Side-chain swaps in a nanobody designed against dTTP/UTP pyrophosphatase

The target was a bacterial dTTP/UTP pyrophosphatase: MSLILASGSPRRKELLAMICPEFSVITSEVDESAITAPTPAETALALATAKCKAVAKDHPEDVVIGCDTVVDCGGRIFGKPADRNAAVAMLRELSGKGHQVHTGVCVCKGDVCRSLVATSTVRFYPIEEAAIQAYVDTPEPYDKAGGYAIQGTAALFCEGIDGCYYNIMGLPVSRLARLLREFGI

The starting nanobody, numbered sequentially along its chain, was: EVQLVESGGGLVQAGDSLRLSCTASGRTDDILAMAWFRQAPGKEREFVSVIKLILGITDYADSVRGRFSISADSAKNTVYLQMNSLKPEDTAVYYCAVNTGSIVRMRRRLDAYDHWGQGTQVTVSS

Folding the sequences together gives this model.
């Protein structure tokens, strides 16, 4: 039995390492556009579940973790920005507002699956246009939901948070650690 | 592929300082950790220091703790090892290593790293 993270996110790899010092990373293709749910939180869970099961079917003796993080502002999902203009638009929309970060997590071994959704709230100060332009010219936005990294220089945009900080980075480590115990991890 | 180039080695006197650098190029966006190892003649390669890039967490071998300092410049994909109060027993080839995260292991282990530099010689005379 081994542990597999079904995510290529560097942040999730390092965060999972806080719980489990050794694991493999194996991803598979999932048609994310085919997956919808009534809320952003349920969408994150549905995506995490799909990613988990896509890998688990080929690794039935292993514990597989699937994960997906969405940024929810006013009920709208903010994904990874496709380009610079999308990153600017996302930060302009989040500027001066609170938003929620939902991470769905699914853990499977064979046919046994367990899941959770973790939600944190992030409040941004109004962000000056020059600061938005400078930030999107870094590499940080483009592999992150909402176009920002709370642990990077976007920390300067943040007025405060409520809930798990690591959830905002993409993995709710304390809740995941507790869930993994049910799988003997 | 990731390519690593170390620099900054040389010959110094006991008590002196040196600063090593290691610059990563190629596919660097997956790098999770950058580390220094060293190998003295006739000895096994041993852990010196690591920096975990996402959270900024550092670790040091007991033999260098308090004398060596690891840091990173993420904009330049470069890690530095500041070596102060050098001793003759610090003489070794110093290797830079990176973990890109296809497999994650405890970071003091040699097999936690999937790319290695060519090494730079540090010689400390008394």
């Amino acid at each position: 039995m081994s542990l597999i993270l079904a995510s290529g996110s560097p942040r999730r790899k390092e965060l999972l390492a806080m719980i489990c010092p050794e694991f493999s990373v194996i991803t598979s293709e999932v048609d994310e556009s085919a997956i919808t749910a009534p809320t952003p939180a349920e969408t994150a869970l549905a995506l995490a579940t799909a990613k988990c099961k896509a890998v688990a079917k080929d690794h039935p003796e292993d514990v597989v973790i699937g994960c997906d993080t969405v940024v929810d502002c006013g009920g709208r999902i903010f994904g990874k920005p496709a380009d610079r203009n999308a990153a600017v638009a996302m930060l302009r929309e989040l500027s001066g507002k609170g938003h929620q970060v939902h991470t769905g997590v699914c853990v499977c071994k064979g046919d046994v699956c367990r899941s959770l959704v973790a939600t944190s709230t992030v409040r941004f100060y109004p962000i000056e246009e020059a600061a938005i332009q400078a930030y999107v010219d870094t590499p940080e936005p483009y592999d992150k939901a909402g176009g920002y990294a709370i642990q990077g220089t976007a920390a300067l945009f943040c007025e405060g948070i409520d809930g798990c900080y690591y959830n905002i980075m993409g993995l709710p480590v304390s809740r995941l650690a507790r869930l993994l115990r049910e799988f003997g991890i | 592929e990731v390519q690593l180039v170390e620099s900054g080695g040389g010959l110094v006197q006991a008590g002196d300082s040196l600063r090593l650098s290691c610059t990563a190029s190629g596919r660097t966006d997956d790098i999770l950790a950058m580390a220094w190892f060293r190998q003295a003649p006739g000895k096994e390669r041993e852990f010196v220091s690591v920096i975990k890039l996402i959270l900024g967490i550092t670790d040091y071998a007991d033999s260098v703790r308090g004398r060596f300092s690891i840091s990173a410049d993420s904009a330049k994909n470069t890690v530095y090892l500041q070596m102060n109060s050098l001793k003759p027993e610090d003489t070794a080839v110093y290797y830079c290593a990176v973990n890109t995260g296809s497999i994650v292991r405890m970071r003091r282990r040699l097999d936690a790293y999937d790319h290695w530099g060519q090494g730079t010689q540090v010689t400390v005379s008394s």

Every structure and effect described here came from computer prediction, not measurement.

The first mutant combined p.Leu32Ile in CDR1 with p.Leu55Ile in CDR2, and the predicted outcome was a loss of binding. In the starting design, the parent here, Leu32 lay against the target's helical residues Pro10 and Lys13, and Leu55 against its Met169. Isoleucine is as hydrophobic as leucine but branches closer to the backbone. The mutant could not be placed reliably, so neither swap could be singled out.

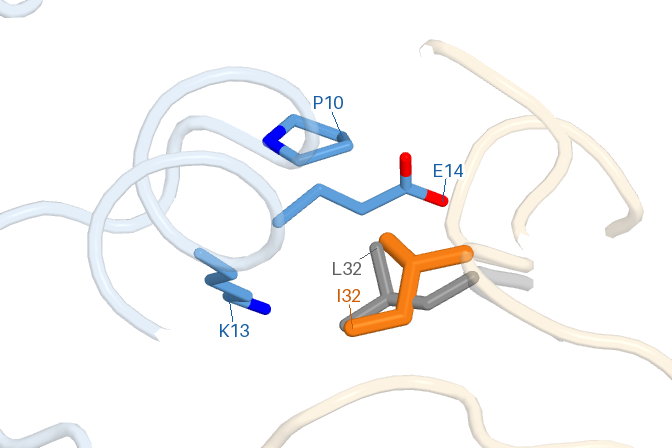
The p.Leu32Ile swap beside target Pro10, Lys13 and Glu14, with the old side chain gray, the new one orange and target residues blue. Dashes in these pictures mark polar contacts in a single prediction; some don't hold up in repeat predictions, and the text doesn't count them.

With p.Leu55Val and the CDR3 swap p.Ile103Trp, engagement with the target was expected to be severely impaired. Ile103 had only grazed the target's Phe23 and Ser24, and no dependable complex emerged for the mutant. Valine may have been too short to reach the target's Met169, or tryptophan too bulky for its place.

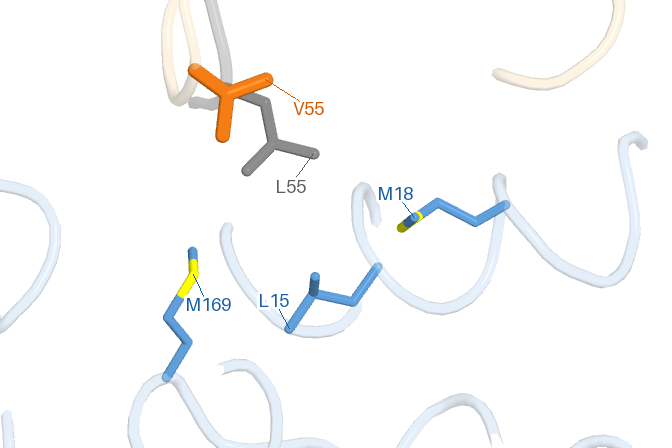
The p.Leu55Val swap, laid onto the parent's pose, near target Leu15, Met18 and Met169.

The mutant carrying p.Ile54Val in CDR2 and p.Val104Pro in CDR3 seemed, in the model, to bind far less strongly than the parent. Ile54 had rested on the target's Pro10, Arg11 and Glu14, while Val104 touched its Phe23 and shared a backbone hydrogen bond with it. Valine trims a carbon from the first contact, and proline, lacking an amide hydrogen, could have disrupted the second. The mutant's position was uncertain.

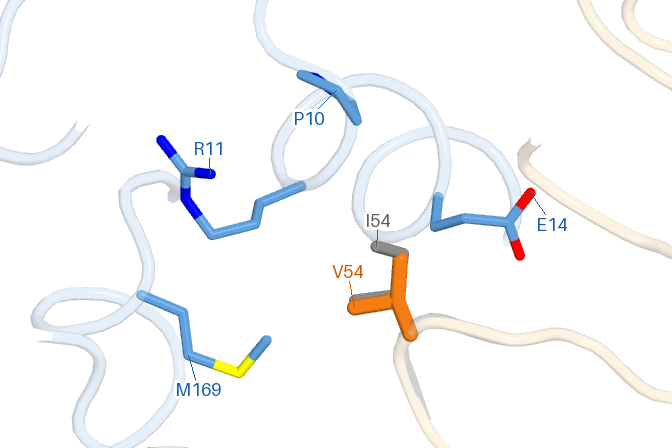
The p.Ile54Val swap, laid onto the parent's pose, near target Pro10, Arg11, Glu14 and Met169.

Next, p.Leu32Asn with p.Arg105Asn was compared with the parent, and its predicted binding was judged much worse. Arg105, in CDR3, had lain along Glu22 in a target loop. Short, polar asparagine offers neither arginine's reach and charge nor leucine's nonpolar cover for the target's Pro10. Either loss could have mattered, but no trustworthy arrangement was found to check.

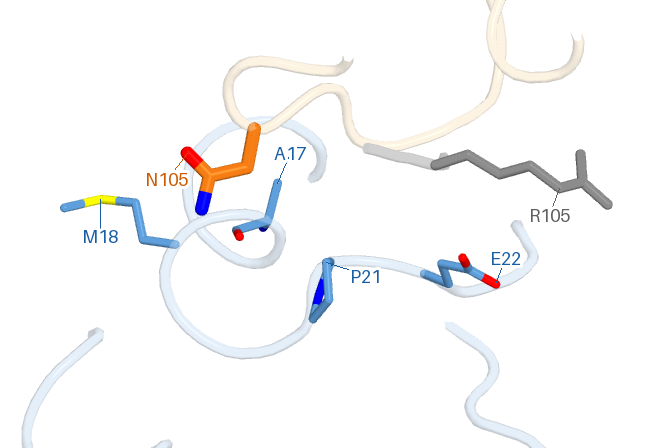
The p.Arg105Asn swap, laid onto the parent's pose, near target Ala17, Met18, Pro21 and Glu22.

Computationally, the binder carrying p.Leu32Ile and p.Asn99Asp bound favorably compared with the parent. Ile32 kept leucine's contacts with the target's Pro10 and Lys13, and the binder's Thr100 gained a backbone hydrogen bond to Lys13. Position 99, in CDR3, had no lasting contact with the target before or after, so any effect of aspartate was presumably indirect. Since Ile32 was tolerated here, suspicion for the first mutant's loss shifted toward Ile55. This mutant became the parent.

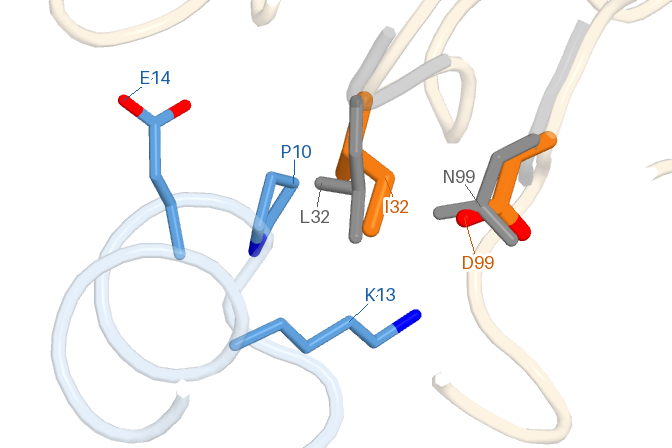
The p.Leu32Ile and p.Asn99Asp swaps, with target Pro10, Lys13 and Glu14.

The reversal p.Ile32Leu, paired with p.Ile103Arg, did essentially nothing to predicted binding. Leucine covered the same target residues, Pro10 and Lys13, and Arg103 merely brushed the target's Phe23, as isoleucine had. Around the target's Glu14, the binder's Arg107 gained a salt bridge, while Ile54 and Leu55 lost backbone hydrogen bonds and Leu55 lost its packing. These changes may have offset one another. The parent was retained.

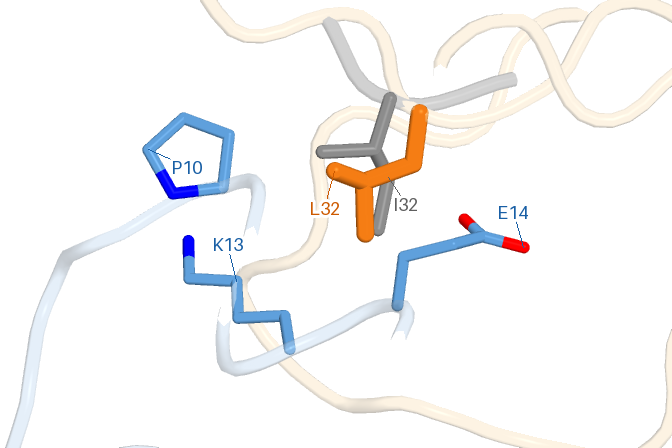
The p.Ile32Leu swap beside target Pro10, Lys13 and Glu14.

The computed outcome of p.Lys52Arg in CDR2 with p.Met106Tyr in CDR3 was a gain in binding. Lys52 had simply leaned on the target's Glu14, whereas Arg52 formed a salt bridge with it and a hydrogen bond to its backbone, a job well suited to arginine's several donor groups. Tyr106 kept methionine's contacts with the target's Pro21 and Glu22 and added a backbone hydrogen bond to Glu22.

Nearby, the binder's Ile32 reached Glu14. Its Ile54 and Leu55 gave up their backbone hydrogen bonds to that residue, and Leu55 traded packing against it for contact with the target's Leu15 and Met18. Both swaps were carried forward, their separate shares unknown.

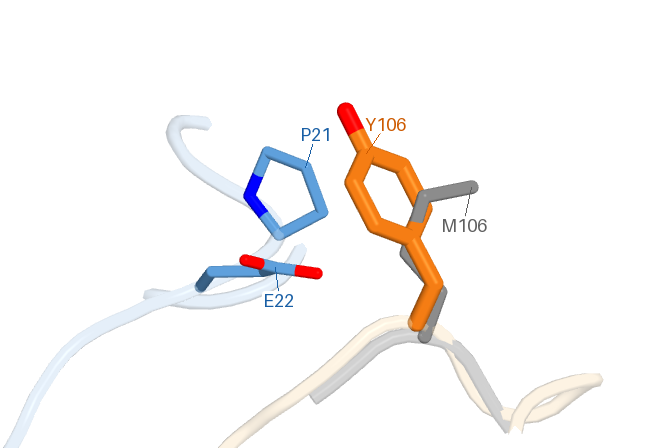
The p.Met106Tyr swap beside target Pro21 and Glu22.

When the binder took on p.Ile32Leu and p.Leu55Phe, its modelled engagement was enhanced. Position 32 kept the same partners. Leu55 had touched the target's Leu15, Met18 and Met169, and Phe55 retained these while adding Glu14 and Tyr166, although the binder's Ile54 drew away from Pro10 and Arg11. A flat aromatic ring plausibly filled this largely hydrophobic helical patch better, though the swap was not tested alone. This mutant became the parent.

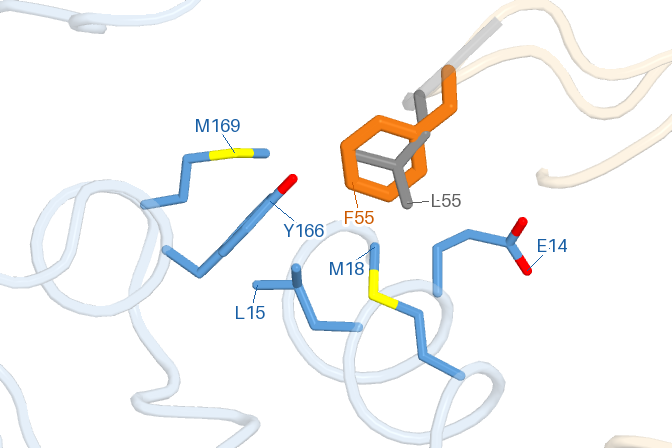
The p.Leu55Phe swap among target Glu14, Leu15, Met18, Tyr166 and Met169.

Tried on this parent, p.Ile54Val with p.Val104Pro again appeared, by prediction, to bind far less strongly. Ile54 now touched only the target's Glu14, while Val104 still made its side-chain and backbone contacts with Phe23. As before, the model could not settle on a complex. The intervening gains did not rescue the pair, consistent with proline spoiling the backbone pairing, though Val54 was not cleared.

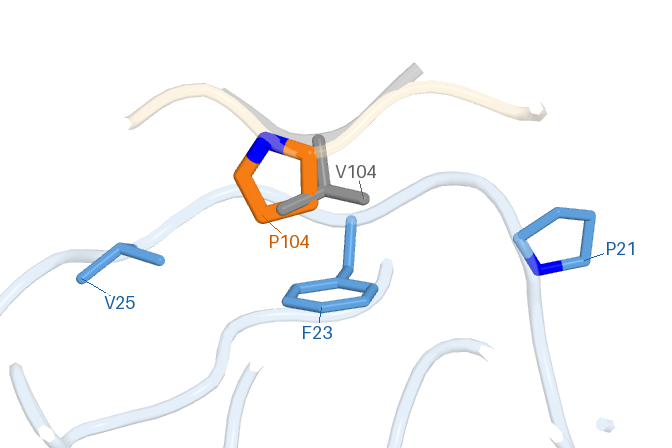
The p.Val104Pro swap near target Pro21, Phe23 and Val25.

The mutant with p.Leu32Asn and p.Arg52Asn was judged much worse than the parent in computed binding. Leu32 had covered the target's Pro10, Lys13 and Glu14, and Arg52 had paired with the charge of Glu14. Asparagine cannot form that salt bridge and is a poor substitute for a hydrophobic contact. Both probably cost something, but the mutant's placement was too uncertain to tell.

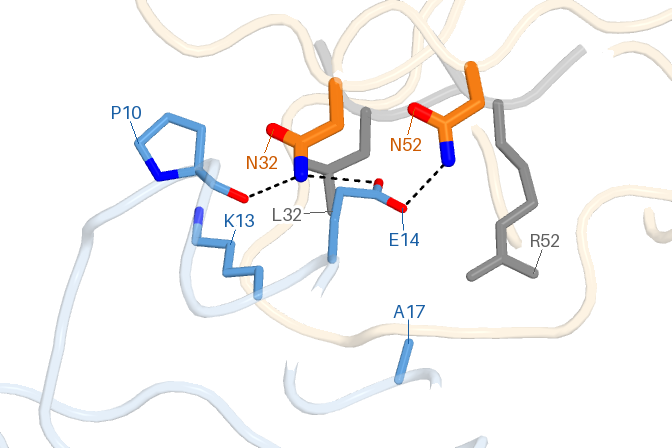
The p.Leu32Asn and p.Arg52Asn swaps near target Pro10, Lys13, Glu14 and Ala17.

In the calculation, the binder carrying p.Ile54Leu and p.Val104Ile bound unfavorably compared with the parent. Ile104 preserved both of valine's interactions with the target's Phe23. Leu54 extended from the target's Glu14 to Arg11 and Met169, while its neighbor Phe55 lost touch with Glu14. The reshaped side chain may have nudged the ring aside, in which case the added contacts came at the expense of a better fit.

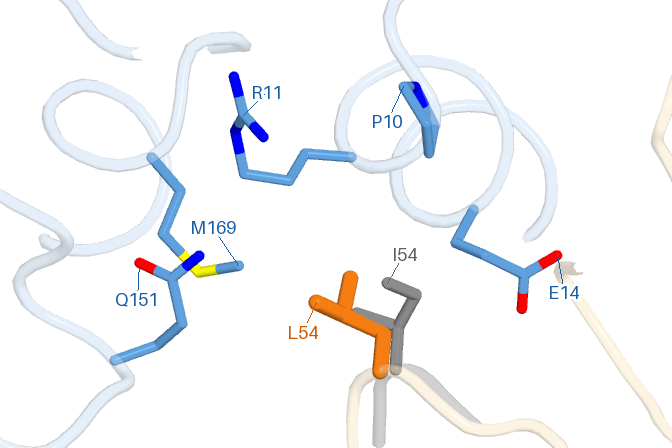
The p.Ile54Leu swap near target Pro10, Arg11, Glu14, Gln151 and Met169.

Together, the CDR3 swaps p.Val104Phe and p.Arg109Pro sharply reduced predicted binding, and no credible complex remained. Val104 had sat against the target's Phe23, where a large ring might not fit beside the paired backbones. Arg109 had only skimmed the target's Glu22, but proline there could have distorted the binder's loop.

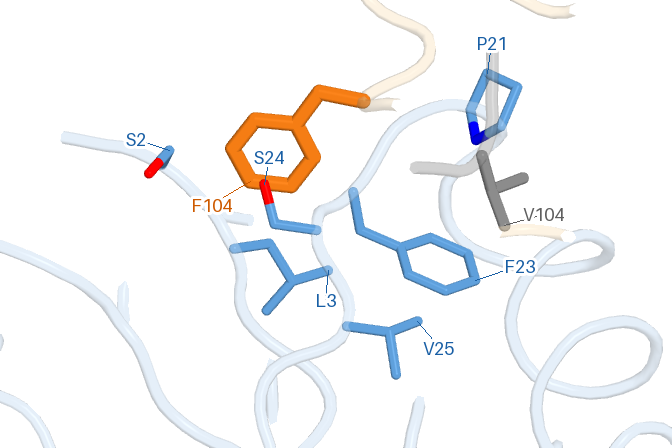
The p.Val104Phe swap, laid onto the parent's pose, near target Ser2, Leu3, Pro21, Phe23, Ser24 and Val25.

The predicted outcome of p.Ile54Phe with p.Ser102Arg was a large loss of binding. Like leucine before it, Phe54 reached the target's Arg11 and Met169 as well as Glu14. In CDR3, Arg102 kept serine's backbone hydrogen bond with Val25 in a target strand. These contacts did not explain the loss, although both swaps added considerable bulk.

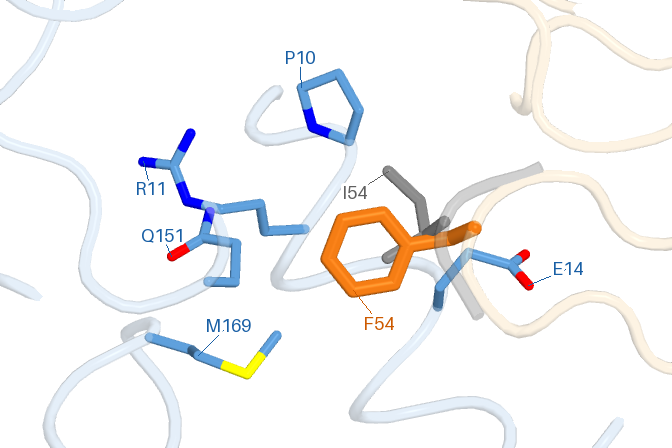
The p.Ile54Phe swap near target Pro10, Arg11, Glu14, Gln151 and Met169.

With p.Arg105Glu and p.Tyr106Leu, the binder's engagement was expected to be badly impaired, and its position became uncertain. Arg105 had lain against the target's Glu22, so the first swap could have brought two negative charges together. The second removed the aromatic ring that had rested on the target's Pro21 and Glu22. Methionine had served there earlier, so a ring was evidently not essential.

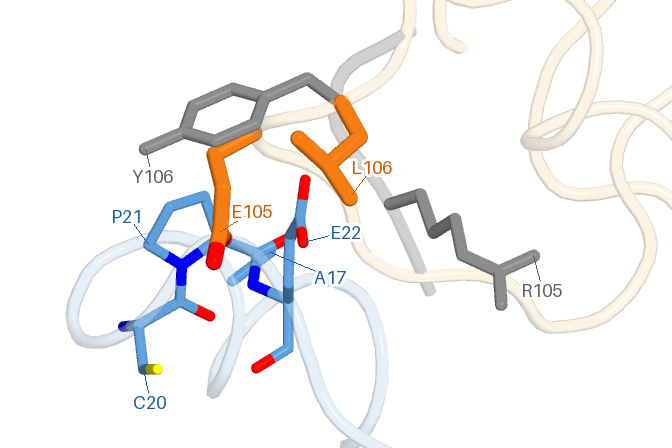
The p.Tyr106Leu and p.Arg105Glu swaps, laid onto the parent's pose, near target Ala17, Cys20, Pro21 and Glu22.

The mutant combining p.Phe55Trp and p.Val104Asn seemed, in the model, to bind far less strongly than the parent, and could not be positioned with confidence. Tryptophan may have outgrown the patch that Phe55 occupied around the target's Met18, Tyr166 and Met169. Asparagine could still offer a backbone hydrogen bond at position 104, but it put a polar group where valine had met the target's Phe23.

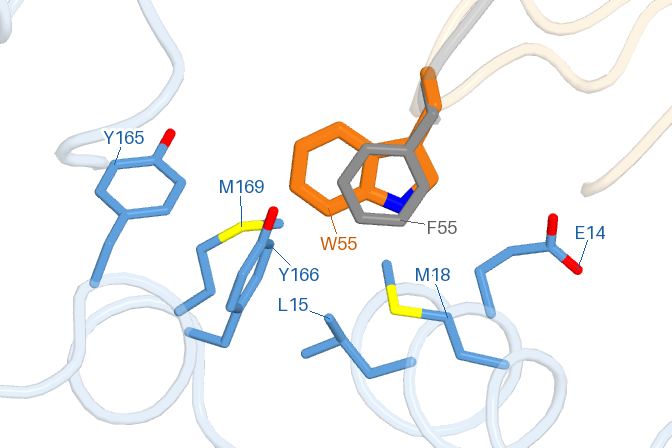
The p.Phe55Trp swap, laid onto the parent's pose, near target Glu14, Leu15, Met18, Tyr165, Tyr166 and Met169.

The best design overall was the eighth mutant, with a confidently modelled interface and far better predicted binding than the start. It carried p.Lys52Arg, p.Leu55Phe, p.Asn99Asp and p.Met106Tyr, with position 32 back at leucine.

Its sequence was: EVQLVESGGGLVQAGDSLRLSCTASGRTDDILAMAWFRQAPGKEREFVSVIRLIFGITDYADSVRGRFSISADSAKNTVYLQMNSLKPEDTAVYYCAVDTGSIVRYRRRLDAYDHWGQGTQVTVSS

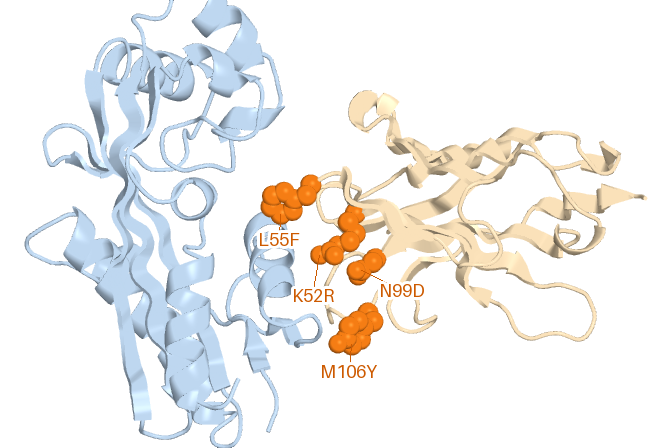
The final complex, with the target pale blue, the binder pale orange and side chains that differ from the start shown as orange spheres.

On the target's helical face, the predictions favored leucine or isoleucine at binder position 32, against Pro10 and Lys13, and phenylalanine at 55, against Leu15, Met18, Tyr166 and Met169. They favored positive charge around the target's Glu14, supplied by Arg52 and Arg107, with isoleucine kept alongside at 54.

Along the neighboring loop and strand, they favored a CDR3 whose backbone bonded to the target's Val25 and Phe23, through Ser102 and a compact, hydrophobic Val104. Arg105 lay against the target's Glu22, and Tyr106 against Pro21 and Glu22. Binder positions 99 and 103 made little or no direct contact.

The predictions disfavored designs with asparagine at 32, 52, 104 or 105, glutamate at 105, proline at 104 or 109, extra bulk at 54, 102 or 104, or valine, isoleucine or tryptophan at 55. Because every swap came with a partner, these were warnings drawn from pairs rather than verdicts on single residues.